Mutations in a minibinder designed against an ArsR/SmtB family transcription factor

The target is an ArsR/SmtB family transcription factor from Microbacteriaceae.

Target sequence: MMNPFQVMSEPIRRRIIELLSSGSHTATEIGDVVMAEFSVTRRAATWHLRILLENEWIDVRLDGPIRHYFLDGTGLNLLRAQVRDLEELWERRIGWLADYDPQPEHALPVVRSMLLRPPRPPRPPRLPSGEAKGLRGRDRRDDLWAPPGLFD

Starting binder sequence: GDDDDDDDEFSPEEEAEFKAQDARAAEQGMQEALPMFRVWLTAAARVSSDAEFDAFAEELRPMLKQMYPNVDPEKMNREFDKVVADVKAAQ

A model of the two together, with the target as the first chain:
Amino acid sequence: MMNPFQVMSEPIRRRIIELLSSGSHTATEIGDVVMAEFSVTRRAATWHLRILLENEWIDVRLDGPIRHYFLDGTGLNLLRAQVRDLEELWERRIGWLADYDPQPEHALPVVRSMLLRPPRPPRPPRLPSGEAKGLRGRDRRDDLWAPPGLFD
Amino acid sequence: GDDDDDDDEFSPEEEAEFKAQDARAAEQGMQEALPMFRVWLTAAARVSSDAEFDAFAEELRPMLKQMYPNVDPEKMNREFDKVVADVKAAQ
């Protein structure tokens, strides 16, 4: 099994994951996009699908001769675990600098949010039926600008 | 092209070529990750003794190796050492 950072090092594999983020696609559909966008062969696209499948980033469902690919969360979860390991190292070694002042602006990149409060524990594992939809675009208080000529 | 039966088998020559492409992509991925390590090392250098900084750098090194286990370890060490040296020189 390949490390998730290595799996995601290939731009073609990242693009395939993006395509599948909205739902499943056939091998032909994915291949057509990859060939057009990266100027590679269909064999190359098939190779990347194989790598993603073997490393549990995607899965496949067969419908006769047609392969339908869709995302599998296992690969992403492994990536998240490795990111968490890096955050823990930072928190243990650097995040204890509670006196760190992000002013002055010239000295260091500001890294406050990642390093001072790791998200622990994460929310309890949820069965799929428990997810509530978030409010997207509800920051639109700017929303309701009336046209200048609306009122006299 | 809807011939899925051929898509699962690769000749030894094809496998070698695609594995070489994957190795180059992994190396590029490592090169793109080094700026993140530079940011962390820079922050550490500002707030750590020399000994604490060196210890932090040596804890980071194996994590870079874990992220990219197929990249040449000698090249990886040289690139990481360049980042550490650059951060120290900027002190």

All structures are computed, and each outcome comes from comparing predicted interfaces rather than from measurement.

The first design changes binder Glu59 to Gln. The glutamate packs against target Leu89 and Arg93 and forms salt bridges with Arg92 and Arg93. The mutation is predicted to be binding-neutral and is not kept. The binder shifts, and Gln59 hydrogen-bonds to Arg93, which may offset the lost charge pairing.

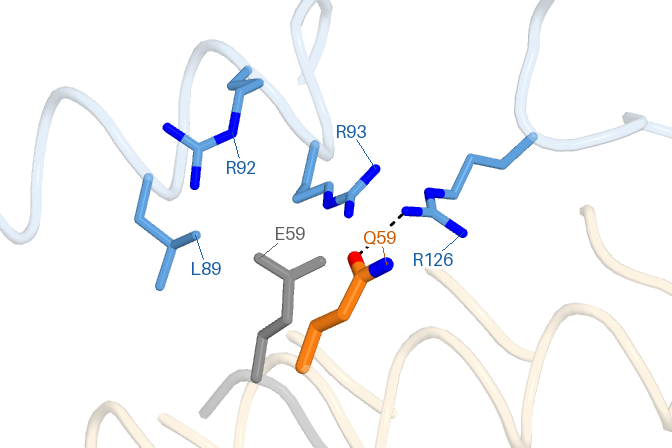
Glu59 to Gln, with the old side chain gray, the new one orange, and target Leu89, Arg92, Arg93 and Arg126 blue. Throughout, dashed lines are the polar contacts of just the one model drawn; only those that persist from model to model count as bonds in the text.

The next design combines Glu9 to Ser with Leu60 to Ala. Glu9 makes a backbone hydrogen bond to target Arg43, and Leu60 rests against target Leu89. Predicted binding is essentially unchanged, and neither mutation is kept. Ser9 preserves the bond, while Ala60 hardly reaches Leu89. New backbone bonds from binder Ala25 and Ala26 to target Ser9 may compensate.

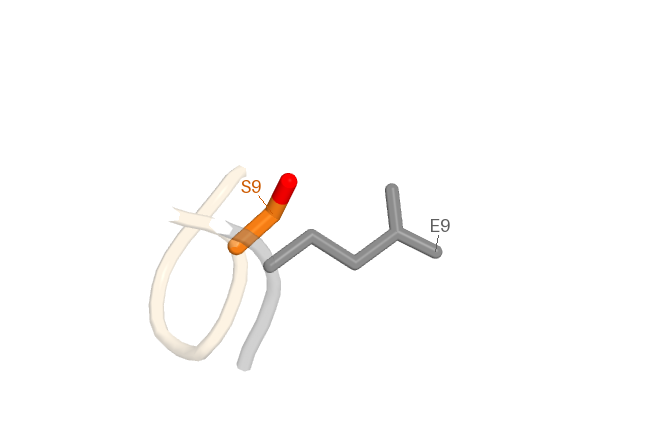
Glu9 to Ser, with no target residue near enough to draw.

Glu59 to Gln is then paired with Leu60 to Lys, at neighboring helical positions that both touch target Leu89. The predicted consequence is a large loss, with no reliable binding arrangement. Since Gln59 alone is tolerated, the likely cause is the lysine's charge beside a hydrophobic patch, alone or in combination with it.

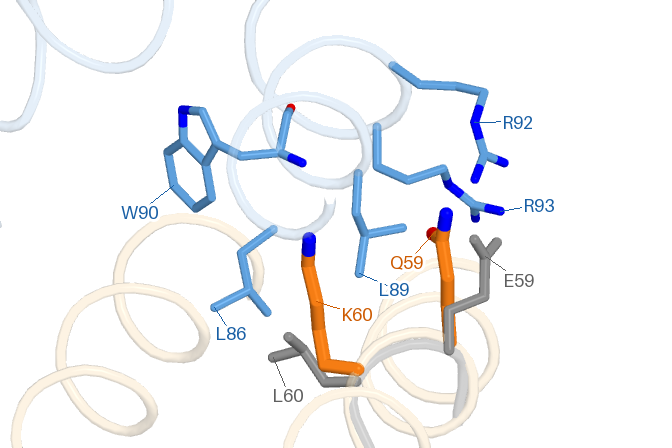
Glu59 to Gln and Leu60 to Lys, overlaid on the earlier pose, with target Leu86, Leu89, Trp90, Arg92 and Arg93.

Arg46 to Tyr alters a residue in the binder's second helix that has no consistent target contact. This design underperforms the best design so far in the prediction. Tyr46 finds no steady partner either, but the binder moves and its Ala43 leaves target Trp90, suggesting an indirect effect.

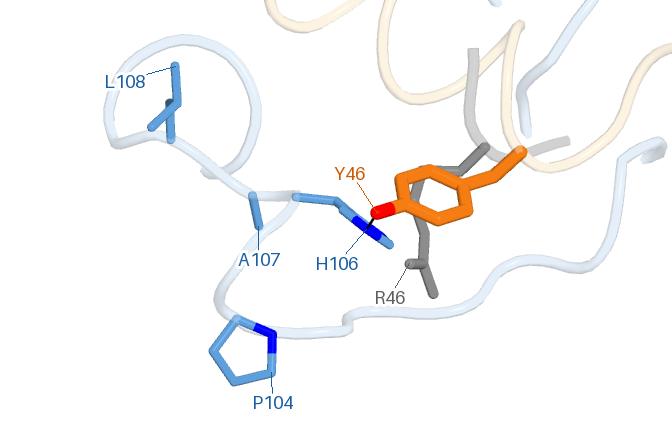
Arg46 to Tyr, with target Pro104, His106, Ala107 and Leu108.

Another design joins Glu9 to Lys with Ala25 to Asp. Glu9 has its backbone bond to target Arg43, and Ala25 lies against target Glu10. Predicted affinity sinks far below that of the best design so far, and the complex cannot be modeled with confidence. Repulsion between Asp25 and Glu10 is plausible, though neither mutation is tested alone.

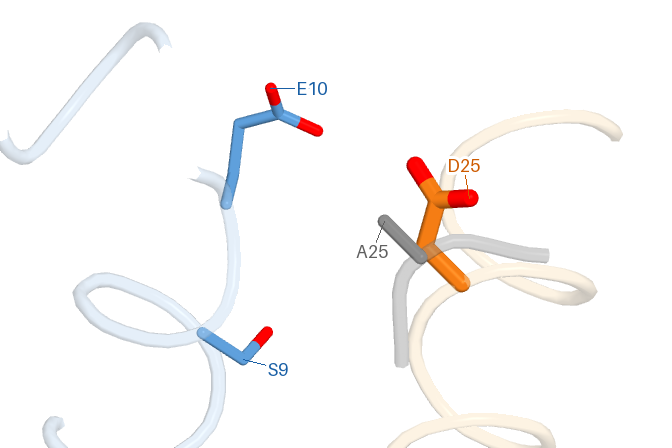
Ala25 to Asp, with target Ser9 and Glu10.

Gly29 to Asp comes together with Gln66 to Tyr. Gly29 grazes target Ser9, and Gln66 makes a backbone hydrogen bond to target Asn3. Modeling suggests that the binder loses much of its affinity, and it yields no dependable pose. Either larger side chain could crowd the target's N-terminal region, but their effects cannot be separated.

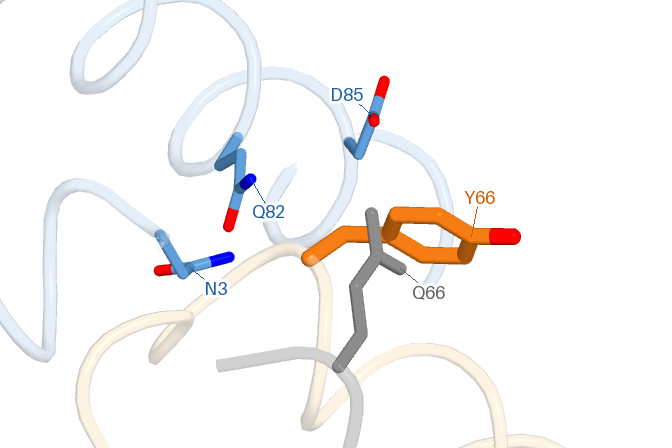
Gln66 to Tyr, overlaid on the earlier pose, with target Asn3, Gln82 and Asp85.

The following design changes Gln66 to Glu and Met67 to Phe, residues that touch target Asn3 and Phe5, respectively. The pair is predicted to hinder binding. Glu66 keeps the backbone bond and Phe67 reaches target Phe5, Gln82 and Leu86, but binder Asn70 loses its backbone bond to target Gln6. The rigid ring may displace the adjoining loop, although the new charge could also contribute.

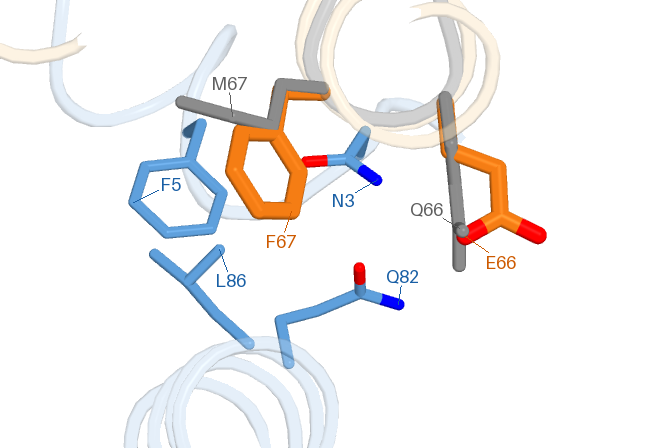
Met67 to Phe and Gln66 to Glu, with target Asn3, Phe5, Gln82 and Leu86.

Ala26 to Ile replaces a residue in the second helix that only brushes target Gln6 and Ser9. Predicted binding is greatly improved, and this becomes the best design so far. Ile26 packs against target Met2 and Gln6, and binder Asn70 gains another hydrogen bond to Gln6. The larger hydrophobic side chain probably fills space that alanine leaves empty.

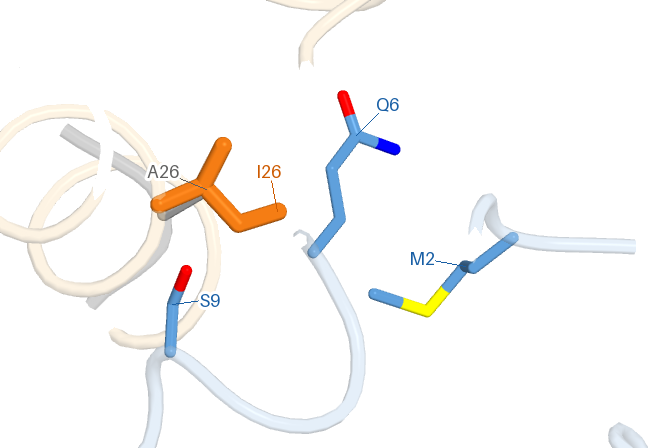
Ala26 to Ile, with target Met2, Gln6 and Ser9.

With Ile26 in place, Ser48 to Asp is combined with Ala90 to Val. Neither the loop serine nor the helical alanine regularly touches the target. The computed result is a loss. The binder shifts, Asp48 forms a salt bridge with target Arg93, and Val90 remains without a steady partner. These contacts do not explain the decline.

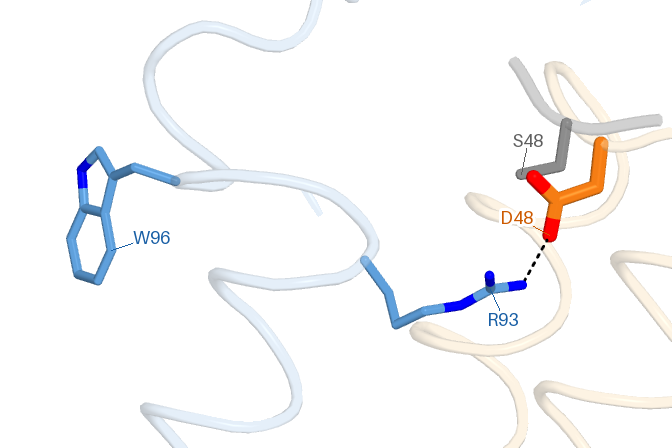
Ser48 to Asp, with target Arg93 and Trp96.

Met67 to Val changes a residue in the third helix that leans on target Phe5. The design is predicted to fall far short of the best design so far, with no trustworthy pose. Short, branched valine probably lacks methionine's reach toward Phe5, and it is also less suited to a helix.

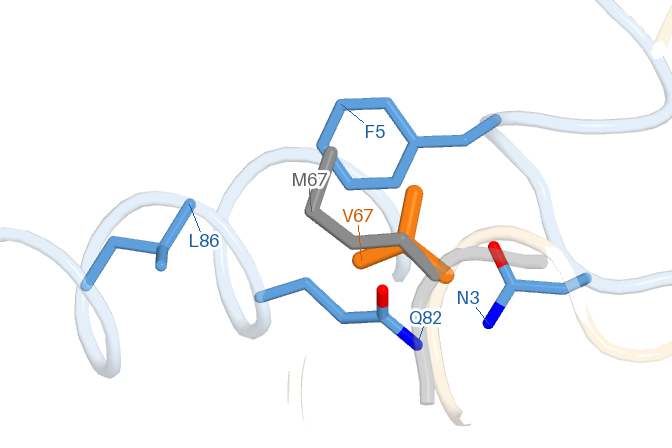
Met67 to Val, overlaid on the earlier pose, with target Asn3, Phe5, Gln82 and Leu86.

Gly1 to Ser accompanies Met63 to Lys. Gly1 has no stable target contact, whereas Met63 packs against target Asp85, Leu86 and Leu89. Predicted affinity rises above that of the best design so far, and both mutations are carried forward. In a shifted pose, Lys63 pairs its charge with Asp85 while still lying along both leucines. That fit is the likelier explanation, since Ser1 makes no steady contact, but it is not isolated.

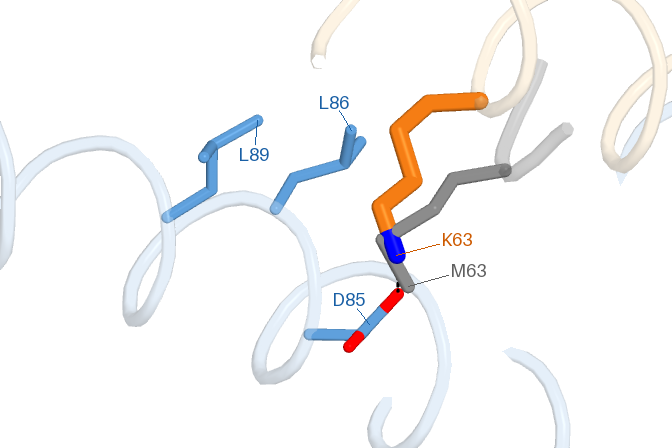
Met63 to Lys, with target Asp85, Leu86 and Leu89.

The next design introduces Val39 to Glu and Asn70 to Asp. Val39, in the second helix, has no lasting target contact, and Asn70, in a loop, packs against and hydrogen-bonds to target Gln6. Modeling suggests that the binder gains affinity, making this the best design so far. Asp70 retains those contacts. Glu39 reaches target Tyr100, Gln103 and His106 and hydrogen-bonds to the Gln103 backbone. Engaging this loop may account for the gain, though either mutation could contribute.

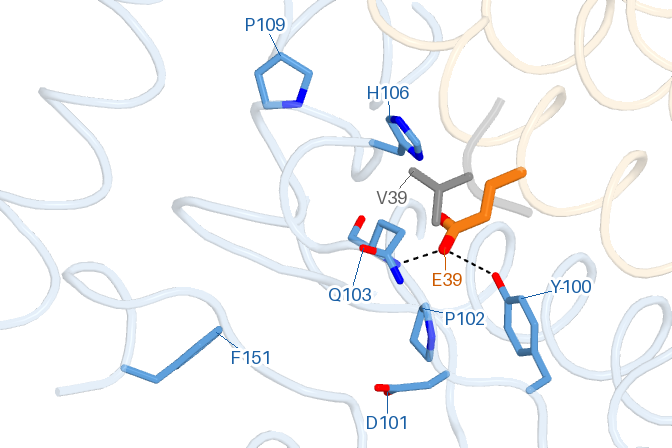
Val39 to Glu, with target Tyr100, Asp101, Pro102, Gln103, His106, Pro109 and Phe151.

Glu9 to Lys is next paired with Glu14 to Lys. Both glutamates meet target Arg43, Glu9 by a backbone bond and Glu14 by a salt bridge. The pair is predicted to be binding-neutral and is not adopted. Lys9 keeps the bond and Lys14 scarcely meets Arg43, so the salt bridge seems dispensable. Tolerance of Lys9 here also points toward Asp25 as the cause of that earlier pair's loss.

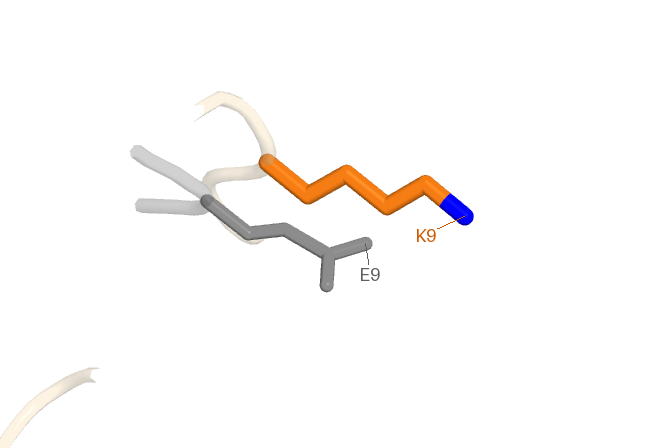
Glu9 to Lys, with no target residue within drawing range.

Asp8 to Ser is combined with Phe18 to Tyr. Asp8 forms a salt bridge with target Arg67, and Phe18 packs against target Arg43, Ala44 and Trp47. Predicted binding is about the same, so neither mutation is retained. Tyr18 preserves the packing and hydrogen-bonds to the Ala44 backbone, while binder Ser8 and Asp6 gain contacts with Arg43. These may balance the lost salt bridge.

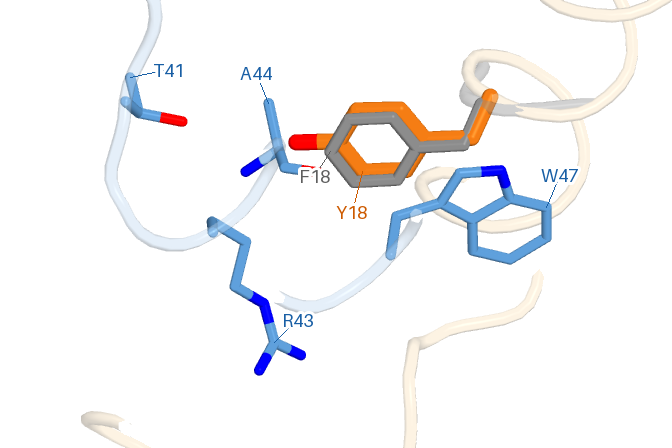
Phe18 to Tyr, with target Thr41, Arg43, Ala44 and Trp47.

Glu9 to Trp and Glu15 to Tyr replace residues that make, respectively, a backbone bond to target Arg43 and a salt bridge with target Arg50. The prediction shows no real difference, and both are set aside. Trp9 maintains the bond, which apparently needs no particular side chain. Tyr15 trades the salt bridge for packing on target Trp47, perhaps an even exchange.

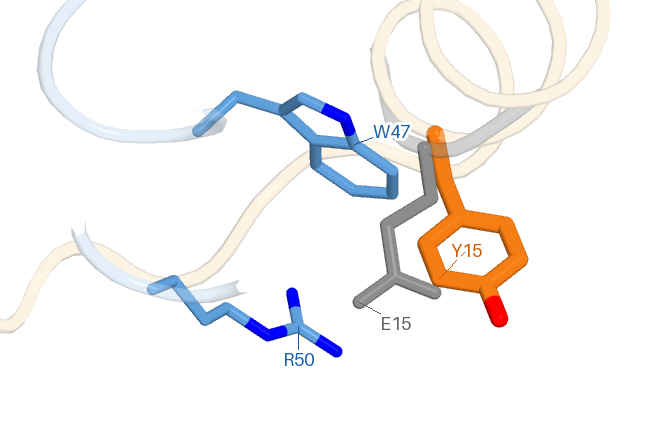
Glu15 to Tyr, with target Trp47 and Arg50.

Glu32 to Lys is joined by Val71 to Phe. Glu32 sits against target Pro109, and Val71 skims target Gln6. In the model this design roughly matches the best design so far, which stays in place. Lys32 hydrogen-bonds to the backbone of target Asp152 but approaches the like charge of target Arg14, effects that may cancel. Phe71 still only skims Gln6, and binder Ala25 gains packing on target Ser9.

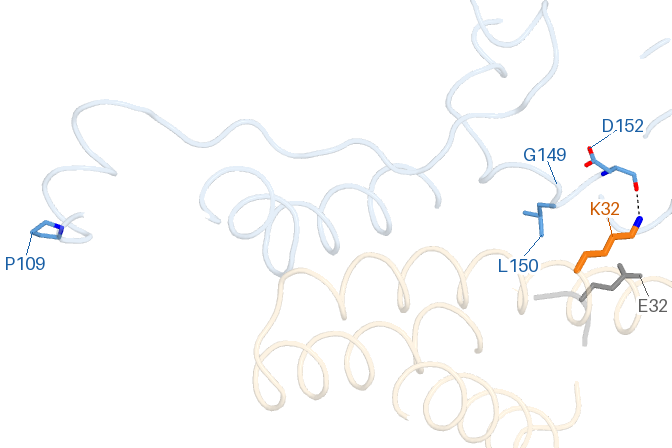
Glu32 to Lys, with target Pro109, Gly149, Leu150 and Asp152.

Glu9 to Gln is paired with Tyr68 to Gln. Glu9 has its backbone bond to target Arg43, and Tyr68, in a loop, packs against target Phe5. Predicted affinity drops far below that of the best design so far. Gln9 keeps the bond, but Gln68 leaves Phe5 and only grazes target Gln6. Binder Asp70 loses its hydrogen bonds to Gln6, and Lys63 parts from target Leu89. Because position 9 accepts varied residues, losing the aromatic ring is the probable cause.

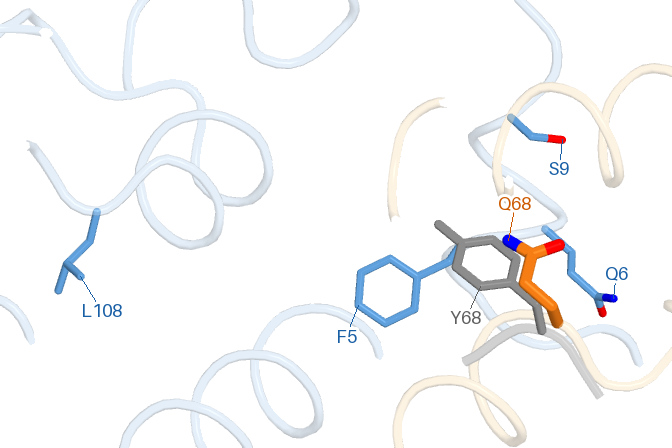
Tyr68 to Gln, with target Phe5, Gln6, Ser9 and Leu108.

The best design overall carries Gly1 to Ser, Ala26 to Ile, Val39 to Glu, Met63 to Lys and Asn70 to Asp. Its interface is modeled with confidence, and it is predicted to bind far better than the starting design.

Final binder sequence: SDDDDDDDEFSPEEEAEFKAQDARAIEQGMQEALPMFREWLTAAARVSSDAEFDAFAEELRPKLKQMYPDVDPEKMNREFDKVVADVKAAQ

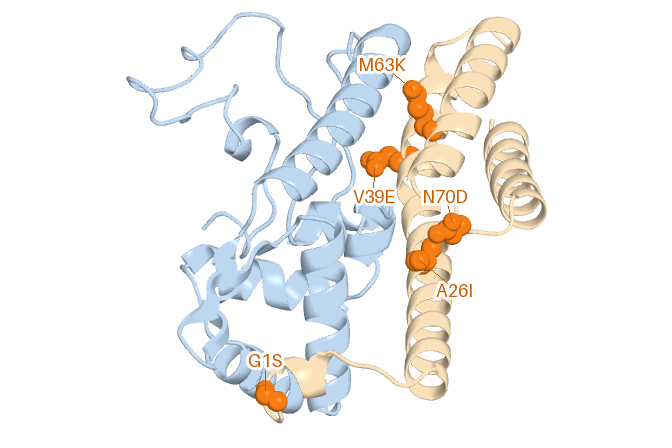
The whole final complex, with the target pale blue, the binder pale orange and the mutated side chains as orange spheres.

The predictions favor close packing around target Phe5 and Gln6, with a bulky hydrophobic residue at binder position 26, flexible methionine at 67, an aromatic ring at 68 and a hydrogen-bonding residue at 70. On the target helix bearing Asp85, Leu86 and Leu89, they favor lysine at binder position 63, which offers both charge and a nonpolar stem, beside the hydrophobic Trp40, Phe56 and Leu60. Glutamate at 39 appears to suit the target loop around Gln103. Binder Phe10 and Phe18 cover target Arg43 and Trp47, whereas the salt bridges from binder positions 8, 14, 15 and 59 look replaceable.

The predictions disfavor valine at binder position 67 and tyrosine at 46. On the less certain evidence of paired mutations, they also disfavor an acid at 25, lysine at 60 and loss of the ring at 68. Added contacts alone, as with Phe67 or Asp48, do not ensure better predicted binding.